An antibody Fv on the strands of the small nuclear ribonucleoprotein Sm D2

The target was Sm D2 from Lotharella, possibly only one domain of it. Sm D2 belongs to the ring of Sm proteins at the core of the spliceosome's small nuclear ribonucleoproteins.

Target sequence: MDDNNSKFGSGPFILLKKSLTASAKIYVLTNDHHKFTGYLRSFDKHCNLIIENVTEIWHEKKKNNKKIITKEKYSPIIFLRGDTIIIVSKFHAN

The binder was an antibody Fv, a heavy chain (HC) paired with a light chain (LC), numbered sequentially along each chain.

Starting design: VH: DVHLQESGPGLVKPSQSLSLTCYVTGYSITSKYWWTWIRQFPGNKLEWMGYILASGSTLYNPSLKNRISITRDTSKNQFFLKLNSVTAEDTASYYCAAPSPDDILKMKYWGQGTTLTVSS VL: QIVLTQSPAIMSASPGEKVTLTCSASSTIRTSALYWYQQKPGSSPKLWIYSTSNLASGVPARFSGSGSGTSYSLTISSLEAEDGASYFCHQLYRALSTFGGGTKLEIK

Folding the sequences together gives this model.
């Protein structure tokens, strides 16, 4: 029926399986230091993710004086490859 | 495994809508994947048109603006393409495609394609 | 939106030659988001290389892929007659999917 459930019933993918079943919001940090929050819709054994209603947050340095600015982007759907992911966790507001 | 087959009218007049069906077997379109339409113009250029997720959410190529609609019938395990206000520039081969179950970002399964001609 | 540019549109080469096809992106993309497809006349495209350098199942070892940033390539180390096809680069990154214009490789 659901291939994600049959393949990922134990081990490190328990969080992804639970989040998919509950339609829960997740947090993802990628190796370029971008942060994503959204609703998990699918994943596979490589930890590739399909996420909906995604807010992406990252920081950029201004050229002089090292000032940091925060950037934000909304995407209705995001595909993330597992090899770019550092952390996946349950999303907790504030 | 997953099998995809396109069906459509072959010929459409300018200013009308084209409508295509993708018949899916071997997997439920509501389970976990994204399901997509891609077209190939004369001269071989490929263009991604849009996709529908297992949840029913859609995302479209901005170049198609408000002309495109992708829908589905979950009881028949089919998804559909509608493209409004067609012109000769919409003449192309149309493919439906889907990812591998083992890697949801590899677009492995393609239908045979169906040619659609827009002609007066 | 990212534009992928492949040139030349048509390339000819003889069996045994080394062939390199190029794909340029309008902005930096991740190596994990870059794909190549092979298409022969009358057939649908086939996934050939994924995540820049990984060969899809059944792809001969003479094929390889490389690149980073905005510059990517597909290389055939020793061309065979069966390699005559159109080759497309493709990116699927975050929300959007785009294809390059393709290079038709003709065997002399």
């Amino acid at each position: 029926m659901d291939d994600n459930n049959s393949k990922f019933g134990s081990g490190p993918f328990i969080l992804l399986k639970k989040s998919l079943t509950a339609s829960a919001k997740i947090y993802v940090l990628t190796n370029d230091h971008h942060k994503f929050t959204g609703y998990l819709r699918s994943f596979d054994k490589h930890c590739n993710l399909i996420i909906e209603n995604v807010t992406e947050i990252w920081h950029e340095k201004k050229k002089n004086n090292k000032k940091i600015i925060t950037k934000e982007k909304y995407s209705p759907i995001i595909f993330l490859r597992g090899d770019t992911i550092i952390i996946v966790s349950k999303f907790h507001a504030n | 495994d997953v099998h995809l087959q396109e069906s459509g009218p072959g010929l459409v007049k300018p200013s009308q809508s084209l409508s295509l069906t993708c018949y899916v077997t071997g997997y439920s379109i509501t389970s976990k994947y994204w399901w997509t339409w891609i077209r190939q113009f004369p001269g071989n250029k490929l263009e991604w048109m849009g996709y529908i997720l297992a949840s029913g959410s859609t995302l479209y190529n901005p170049s198609l603006k408000n002309r495109i609609s992708i829908t589905r019938d979950t009881s028949k395990n089919q998804f559909f393409l509608k493209l409004n206000s067609v012109t000769a520039e919409d003449t192309a081969s149309y493919y439906c495609a889907a990812p591998s179950p083992d890697d949801i970002l590899k677009m492995k399964y393609w239908g045979q394609g169906t040619t659609l001609t827009v002609s007066s | 939106q990212i534009v992928l540019t492949q040139s030349p549109a048509i390339m000819s080469a003889s069996p045994g030659e080394k062939v390199t096809l190029t794909c340029s992106a309008s902005s930096t993309i991740r190596t994990s988001a870059l794909y190549w497809y092979q298409q022969k006349p009358g057939s649908s495209p086939k996934l050939w290389i994924y995540s820049t350098s990984n060969l899809a199942s059944g792809v001969p070892a003479r094929f390889s892929g490389s690149g980073s940033g905005t510059s990517y390539s597909l290389t055939i180390s020793s061309l065979e007659a069966e390699d005559g096809a159109s080759y497309f680069c493709h990116q699927l990154y975050r929300a959007l999917s785009t294809f390059g214009g393709g290079t038709k490789l003709e065997i002399k």

The site combined a nonpolar strand surface, including target Ile50, Ile77 and Phe79, with polar and charged neighbors: target Asp44, Asn48, Glu52 and Arg81. In the starting model, HC CDR-H2 and CDR-H3 covered much of the nonpolar surface, while LC residues gathered around Arg81 and Asp32. All structures were modelled, and each effect was inferred by comparing how a structure prediction model scored the interfaces; nothing was measured. Each step was compared with the reference, meaning the best design up to that point.

The first step combined HC K32R in CDR-H1, HC I104L in CDR-H3 and LC L92V in CDR-L3. Together they were predicted to be strongly harmful, and the reference stayed as it was. HC Lys32 had hydrogen-bonded to target Asn4 and, through its backbone, to Ser42; Arg32 touched Leu20 instead. HC Leu104 kept most of Ile104's contacts but lost Asn48, and LC Val92 lost Leu92's contact with Phe79. The shorter valine probably reached that ring less well, though the three effects cannot be separated.

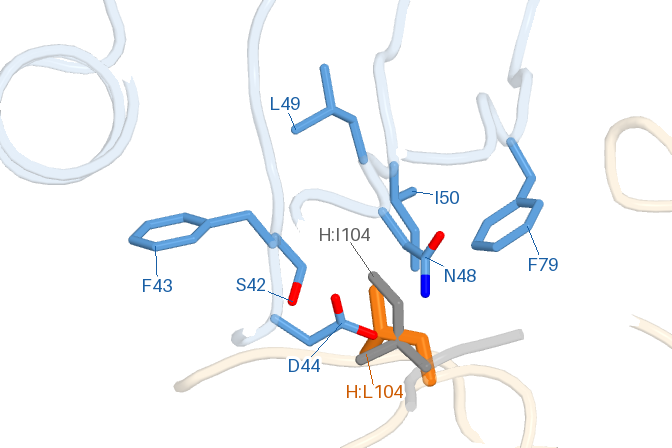
HC I104L beside target Ser42, Phe43, Asp44 and Ile50, with the old side chain in gray, the new one in orange and the target in blue. Dashes in these pictures mark polar contacts in a single prediction; the text goes by what most predictions agree on, which may be fewer bonds.

The next step joined HC S31A in CDR-H1, HC L59S in CDR-H2 and LC S51F in CDR-L2. This set was predicted to be harmful and was not kept. HC Leu59 had rested on target Pro76 and Ile77, whereas Ser59 only grazed Ile77, perhaps because serine is smaller and more polar. LC Ser51 had hydrogen-bonded to Arg81; Phe51 lay against it instead, and LC Tyr35 lost its own hydrogen bond there. HC residue 31 had no lasting contact before or after. The blame remains shared.

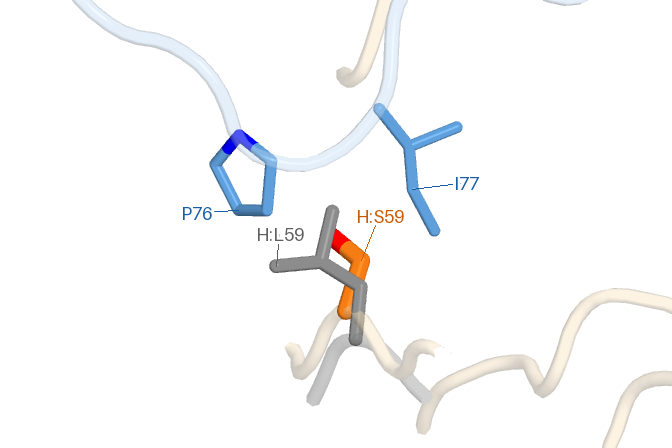
HC L59S beside target Pro76 and Ile77.

Then came HC P101Y and D103Y, both in CDR-H3, with LC Y35K in CDR-L1. The combination was predicted to be strongly harmful, so the reference was unchanged. HC Asp103 had formed a salt bridge with target Arg81 and a hydrogen bond with Asn48, despite sitting near the like-charged Asp44. LC Tyr35 had also hydrogen-bonded to Arg81. The model could not place the variant reliably, so its new contacts are unknown. Tyrosine's lack of a negative charge to pair with Arg81 may have been one factor.

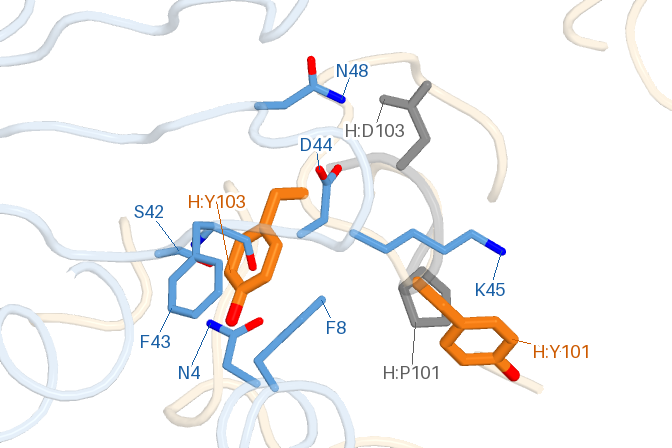
HC P101Y and D103Y laid onto the earlier pose, near target Ser42, Asp44, Lys45 and Asn48.

HC W34F, in CDR-H1, was tried alone. It was predicted to be harmless, making no clear difference, and the reference retained Trp34. Both side chains lay against target Ile50 and Phe79, and HC Asp102 also came to touch Lys45. Phenylalanine is smaller but still aromatic and nonpolar, which probably explains why it could stand in.

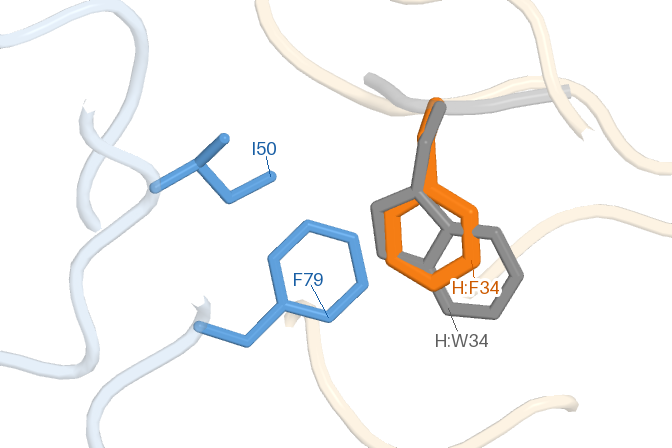
HC W34F beside target Ile50 and Phe79.

Another single swap was HC L105N in CDR-H3. It was predicted to be strongly harmful, and Leu105 stayed. Leu105 had rested on target Asn48, Phe79 and Arg81; with Asn105 the model lost confidence in how the chains fit together. A polar amide was probably a poor match for the ring of Phe79. Since nothing else changed, this loss belongs to position 105.

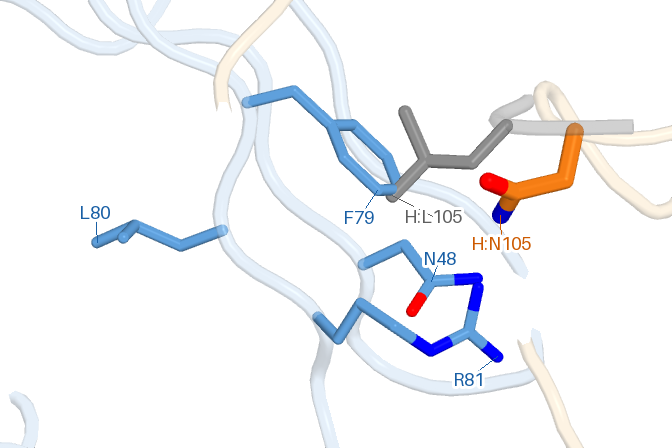
HC L105N beside target Asn48, Phe79, Leu80 and Arg81.

The following step brought together HC Y33K in CDR-H1, HC D103G in CDR-H3 and LC L92F in CDR-L3. The trio was predicted to be strongly harmful and was dropped. HC Tyr33 had made no lasting contact, but Asp103 had held target Asn48 and Arg81, and LC Leu92 had covered Phe79. No dependable pose emerged for the variant. Glycine has no side chain to replace aspartate's interactions, a likely contributor, but the separate effects stay hidden.

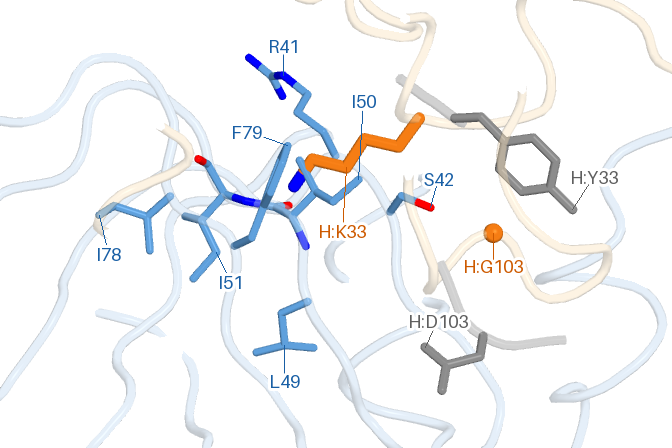
HC Y33K and D103G laid onto the earlier pose, near target Arg41, Ser42, Ile50 and Phe79.

HC L53Y in CDR-H2, HC D103N in CDR-H3 and LC L92E in CDR-L3 were swapped together next. The result was predicted to be strongly harmful, leaving the reference untouched. HC Leu53 had lain against target Ile50, Glu52 and Ile77, and LC Leu92 against Phe79. The variant's placement was again too uncertain to read. Glutamate would have set a negative charge where a nonpolar side chain had met Phe79, which may have hurt, but no swap was tested separately here.

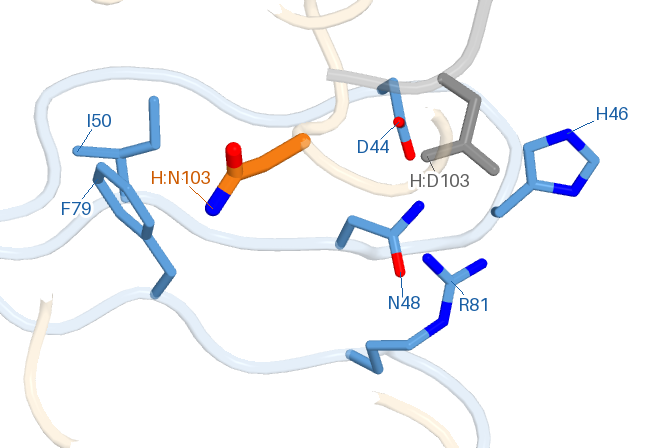
HC D103N laid onto the earlier pose, near target Asp44, His46, Asn48 and Arg81.

HC L53I returned to the same CDR-H2 position, this time alone. It was predicted to be helpful and was carried forward into a new reference. Ile53 kept Leu53's contacts with target Ile50 and Ile77, exchanged Glu52 for Arg41, and HC Ile104 lost its touch on Phe43. Leucine and isoleucine are alike in size and polarity, and these modest changes do not clearly explain the gain.

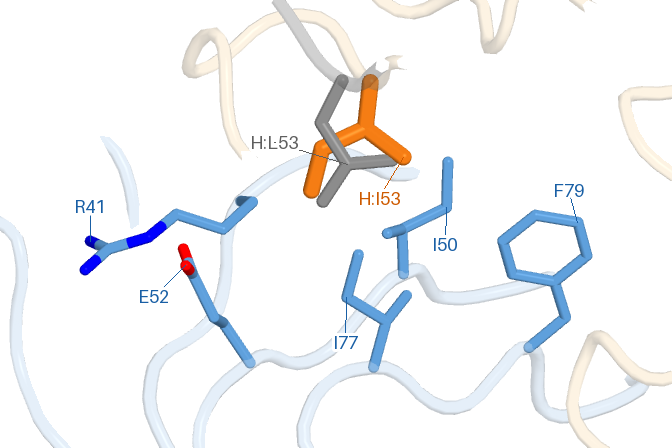
HC L53I beside target Arg41, Ile50, Glu52 and Ile77.

On that design, HC A54S and S55L in CDR-H2 were combined with LC S32T in CDR-L1. They were predicted to be harmful as a group, and none was kept. HC Ser54 made only a light contact with target Arg41. HC Leu55 lay against Arg41 but gave up Ser55's hydrogen bond to Glu52. LC Thr32 gained hydrogen bonds to Arg81 and a contact with Asp83. HC Ile53, however, moved off Ile50, and losing that nonpolar match may have mattered.

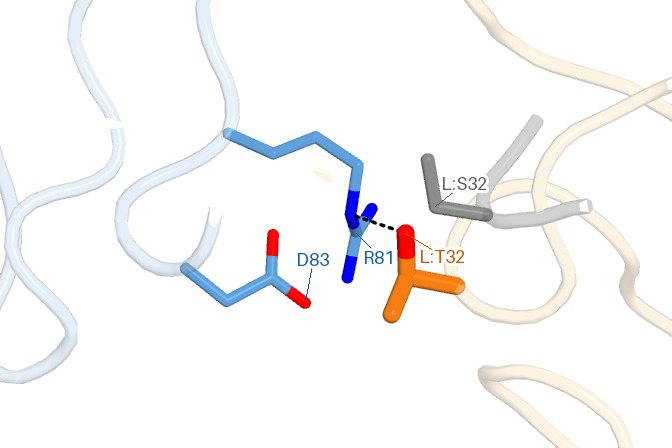
LC S32T beside target Arg81 and Asp83.

HC Y51I in CDR-H2 was then joined by D103R and I104S in CDR-H3. This combination was predicted to be strongly harmful, and the reference held. In it, HC Tyr51 lay on target Phe79, Asp103 hydrogen-bonded to Asn48 and touched His46, and Ile104 covered Asp44, Asn48 and Ile50 while its backbone hydrogen-bonded to Asp44. The variant had no pose worth interpreting. Small, polar serine was probably a weak substitute for isoleucine against Ile50, though the other two swaps could have done as much damage.

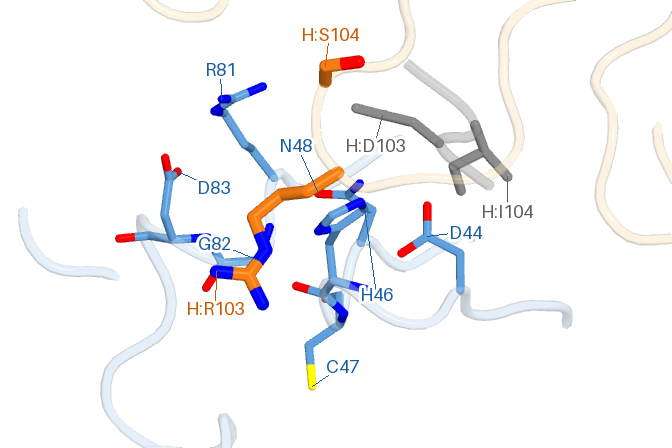
HC D103R and I104S laid onto the earlier pose, near target Asp44, His46, Asn48 and Arg81.

HC A54S and LC S32T reappeared, now with HC L105F in CDR-H3. The set was predicted to be helpful, and all three swaps entered the reference. HC Phe105 kept Leu105's contacts with target Asn48, Phe79 and Arg81 and added Leu80. LC Thr32 hydrogen-bonded to Arg81 through its backbone and also to Asp83, with which LC Arg30 now formed a salt bridge. The larger aromatic ring probably covered more nonpolar surface, but the credit cannot be divided.

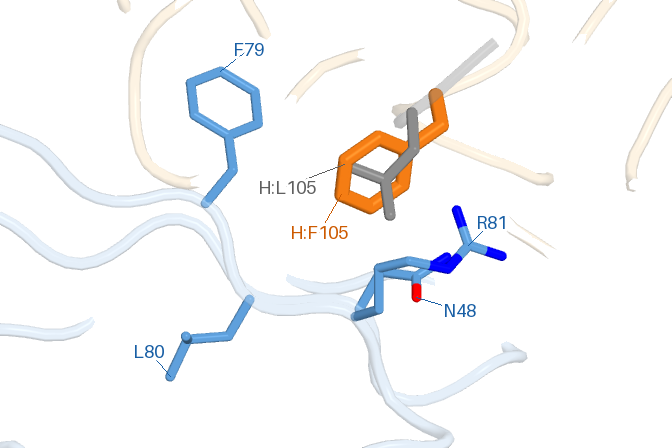
HC L105F beside target Asn48, Phe79, Leu80 and Arg81.

Next, HC K32V in CDR-H1 and F105L in CDR-H3 were paired with LC A95S in CDR-L3. Together they were predicted to be harmful, so Lys32, Phe105 and Ala95 remained. HC Val32 lost Lys32's contact with target Ser42, and Leu105 lost Phe105's contact with Leu80. LC Ser95 gained a hydrogen bond to the backbone of Ile77, evidently not enough to compensate. The smaller side chain at 105 may have left the nonpolar surface less well covered.

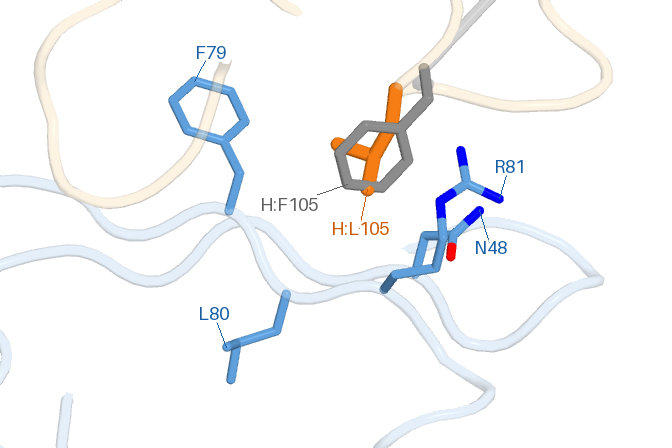
HC F105L beside target Asn48, Phe79, Leu80 and Arg81.

HC S55L in CDR-H2 was now tested alone. It was predicted to be harmless, with no clear change, and the reference kept Ser55. The hydrogen bond to target Glu52 disappeared, while Leu55 came to rest on Arg41. The new contact may simply have offset the lost one.

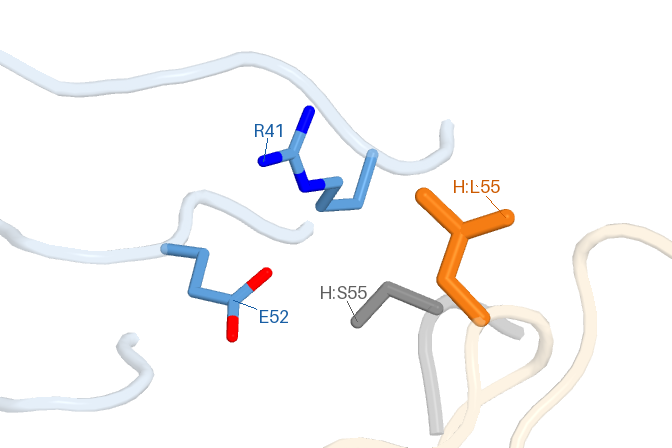
HC S55L beside target Arg41 and Glu52.

HC F105R in CDR-H3 was then combined with LC L92A and A95L, both in CDR-L3. The group was predicted to be strongly harmful and was set aside. HC Phe105 had covered target Asn48, Phe79, Leu80 and Arg81, and LC Leu92 had also touched Phe79. The model gave no trustworthy arrangement for the variant. Arginine at 105 would have brought a positive charge toward Arg81, a plausible source of repulsion, though the two LC swaps may also have contributed.

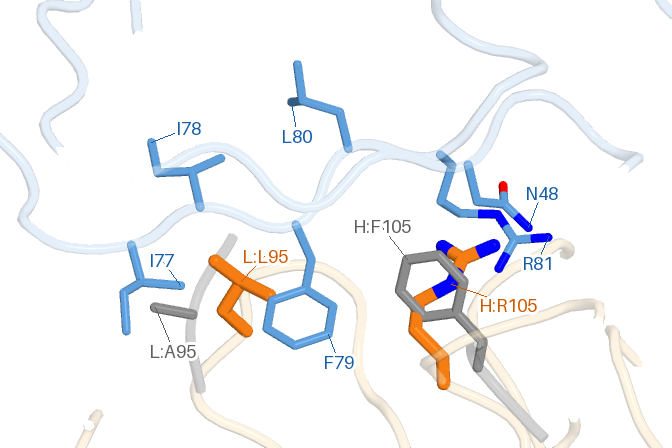
HC F105R and LC A95L laid onto the earlier pose, near target Asn48, Ile77, Phe79 and Arg81.

Two CDR-H1 swaps, HC K32I and Y33H, came with LC T32E in CDR-L1. As a set they were predicted to be helpful, and all three were carried forward. HC Ile32 lost Lys32's contact with target Ser42, but His33 hydrogen-bonded to Ser42 and touched Asp44, where Tyr33 had made only slight contacts nearby. LC Glu32 kept the backbone hydrogen bond to Arg81 and lay against it; the opposite charges may have suited each other. There was a cost: Glu32 sat near the like-charged Asp83, and LC Arg30 lost its salt bridge there. No single swap can claim the gain.

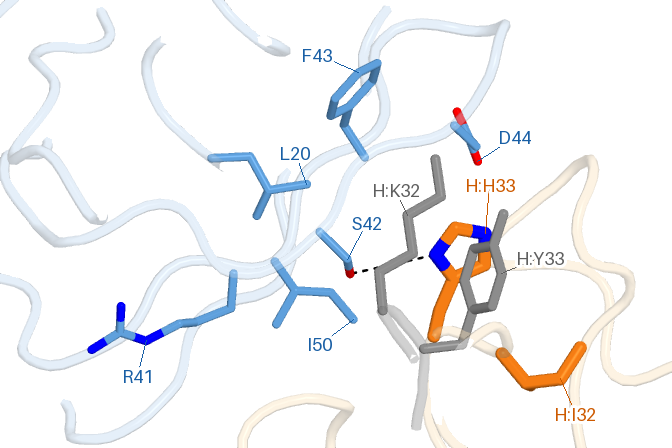
HC K32I and Y33H beside target Leu20, Ser42, Phe43 and Asp44.

HC S57H, in CDR-H2, was another lone swap. It was predicted to be harmless, and Ser57 stayed in the reference. His57 retained the hydrogen bond to target Glu52 and also lay against it, while HC Ile53 gained a contact with the same residue. Why this extra contact brought no clear benefit is not evident from the model.

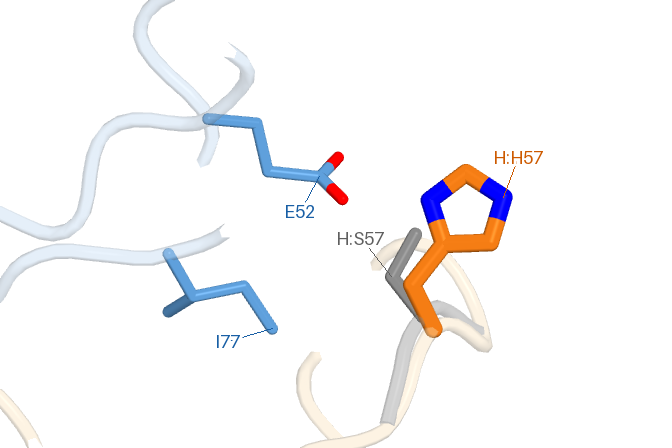
HC S57H beside target Glu52 and Ile77.

HC D103E and F105Y in CDR-H3 were joined by LC Y35L in CDR-L1. The three were predicted to be strongly harmful, and the reference did not change. HC Glu103 gave up Asp103's hydrogen bond to target Asn48 for a salt bridge with Lys45 and a hydrogen bond to His46. HC Tyr105 lost Phe79 and Leu80, and LC Leu35 lost Tyr35's hydrogen bond to Arg81. Tyrosine's added hydroxyl may have made it less suited to the nonpolar surface, but the loss remains shared.

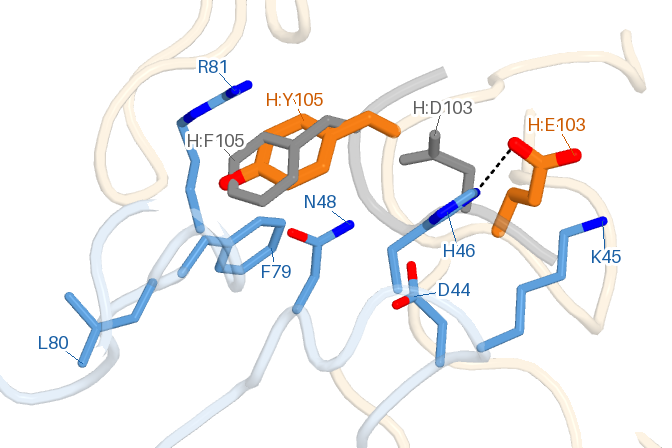
HC D103E and F105Y beside target Lys45, His46, Asn48 and Phe79.

HC I53L, alone, reversed the earlier CDR-H2 swap. It was predicted to be harmless, and Ile53 was retained. Leu53 touched target Ile50, Glu52, Ile77 and Phe79 but left Arg41, and HC Ser54 lost its hydrogen bond to the backbone of Arg41. The similar size and polarity of the two side chains fit this near-tie. The advantage seen earlier for isoleucine therefore seems to depend on the surrounding residues.

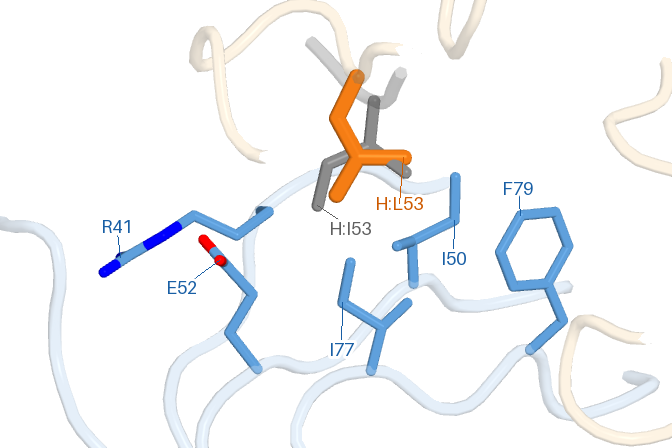
HC I53L beside target Arg41, Ile50, Glu52 and Ile77.

The overall best was the design formed when HC K32I, HC Y33H and LC T32E were added. It also carried HC L53I, A54S and L105F, and was predicted to be far better than the starting design, with a confidently modelled interface.

Best design: VH: DVHLQESGPGLVKPSQSLSLTCYVTGYSITSIHWWTWIRQFPGNKLEWMGYIISSGSTLYNPSLKNRISITRDTSKNQFFLKLNSVTAEDTASYYCAAPSPDDIFKMKYWGQGTTLTVSS VL: QIVLTQSPAIMSASPGEKVTLTCSASSTIRTEALYWYQQKPGSSPKLWIYSTSNLASGVPARFSGSGSGTSYSLTISSLEAEDGASYFCHQLYRALSTFGGGTKLEIK

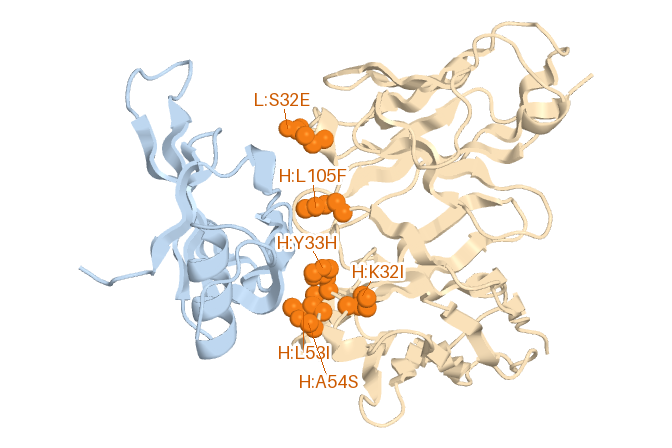
The whole modelled complex, with the target in pale blue, the binder in pale orange and the side chains that differ from the start as orange spheres.

What this target wants from a binder, as far as the predictions show, is a nonpolar core framed by well-placed polar groups. HC position 105 carried much of that core: the predictions favor a large nonpolar side chain, with phenylalanine ahead of leucine in combined tests, and disfavor asparagine, which failed alone. Arginine and tyrosine there also belonged to failing sets. HC position 34 accepted either tryptophan or phenylalanine against target Ile50 and Phe79, and HC position 53 suited isoleucine or leucine. HC Ile104 and LC Leu92 are best left alone, since every set that changed either one was predicted to be strongly harmful, although neither was tested by itself.

Around the core, HC Asp103 deserves the same caution: every set replacing it failed badly, even with the similarly charged glutamate. LC Tyr35, which hydrogen-bonded to target Arg81, was likewise lost only in failing sets. HC positions 55 and 57, near target Glu52, were more forgiving. Histidine at HC 33 and glutamate at LC 32 are promising near target Ser42 and Arg81 respectively, but they were supported only together. The predictions favor keeping the nonpolar cover over Phe79 and avoiding polar or charged replacements there.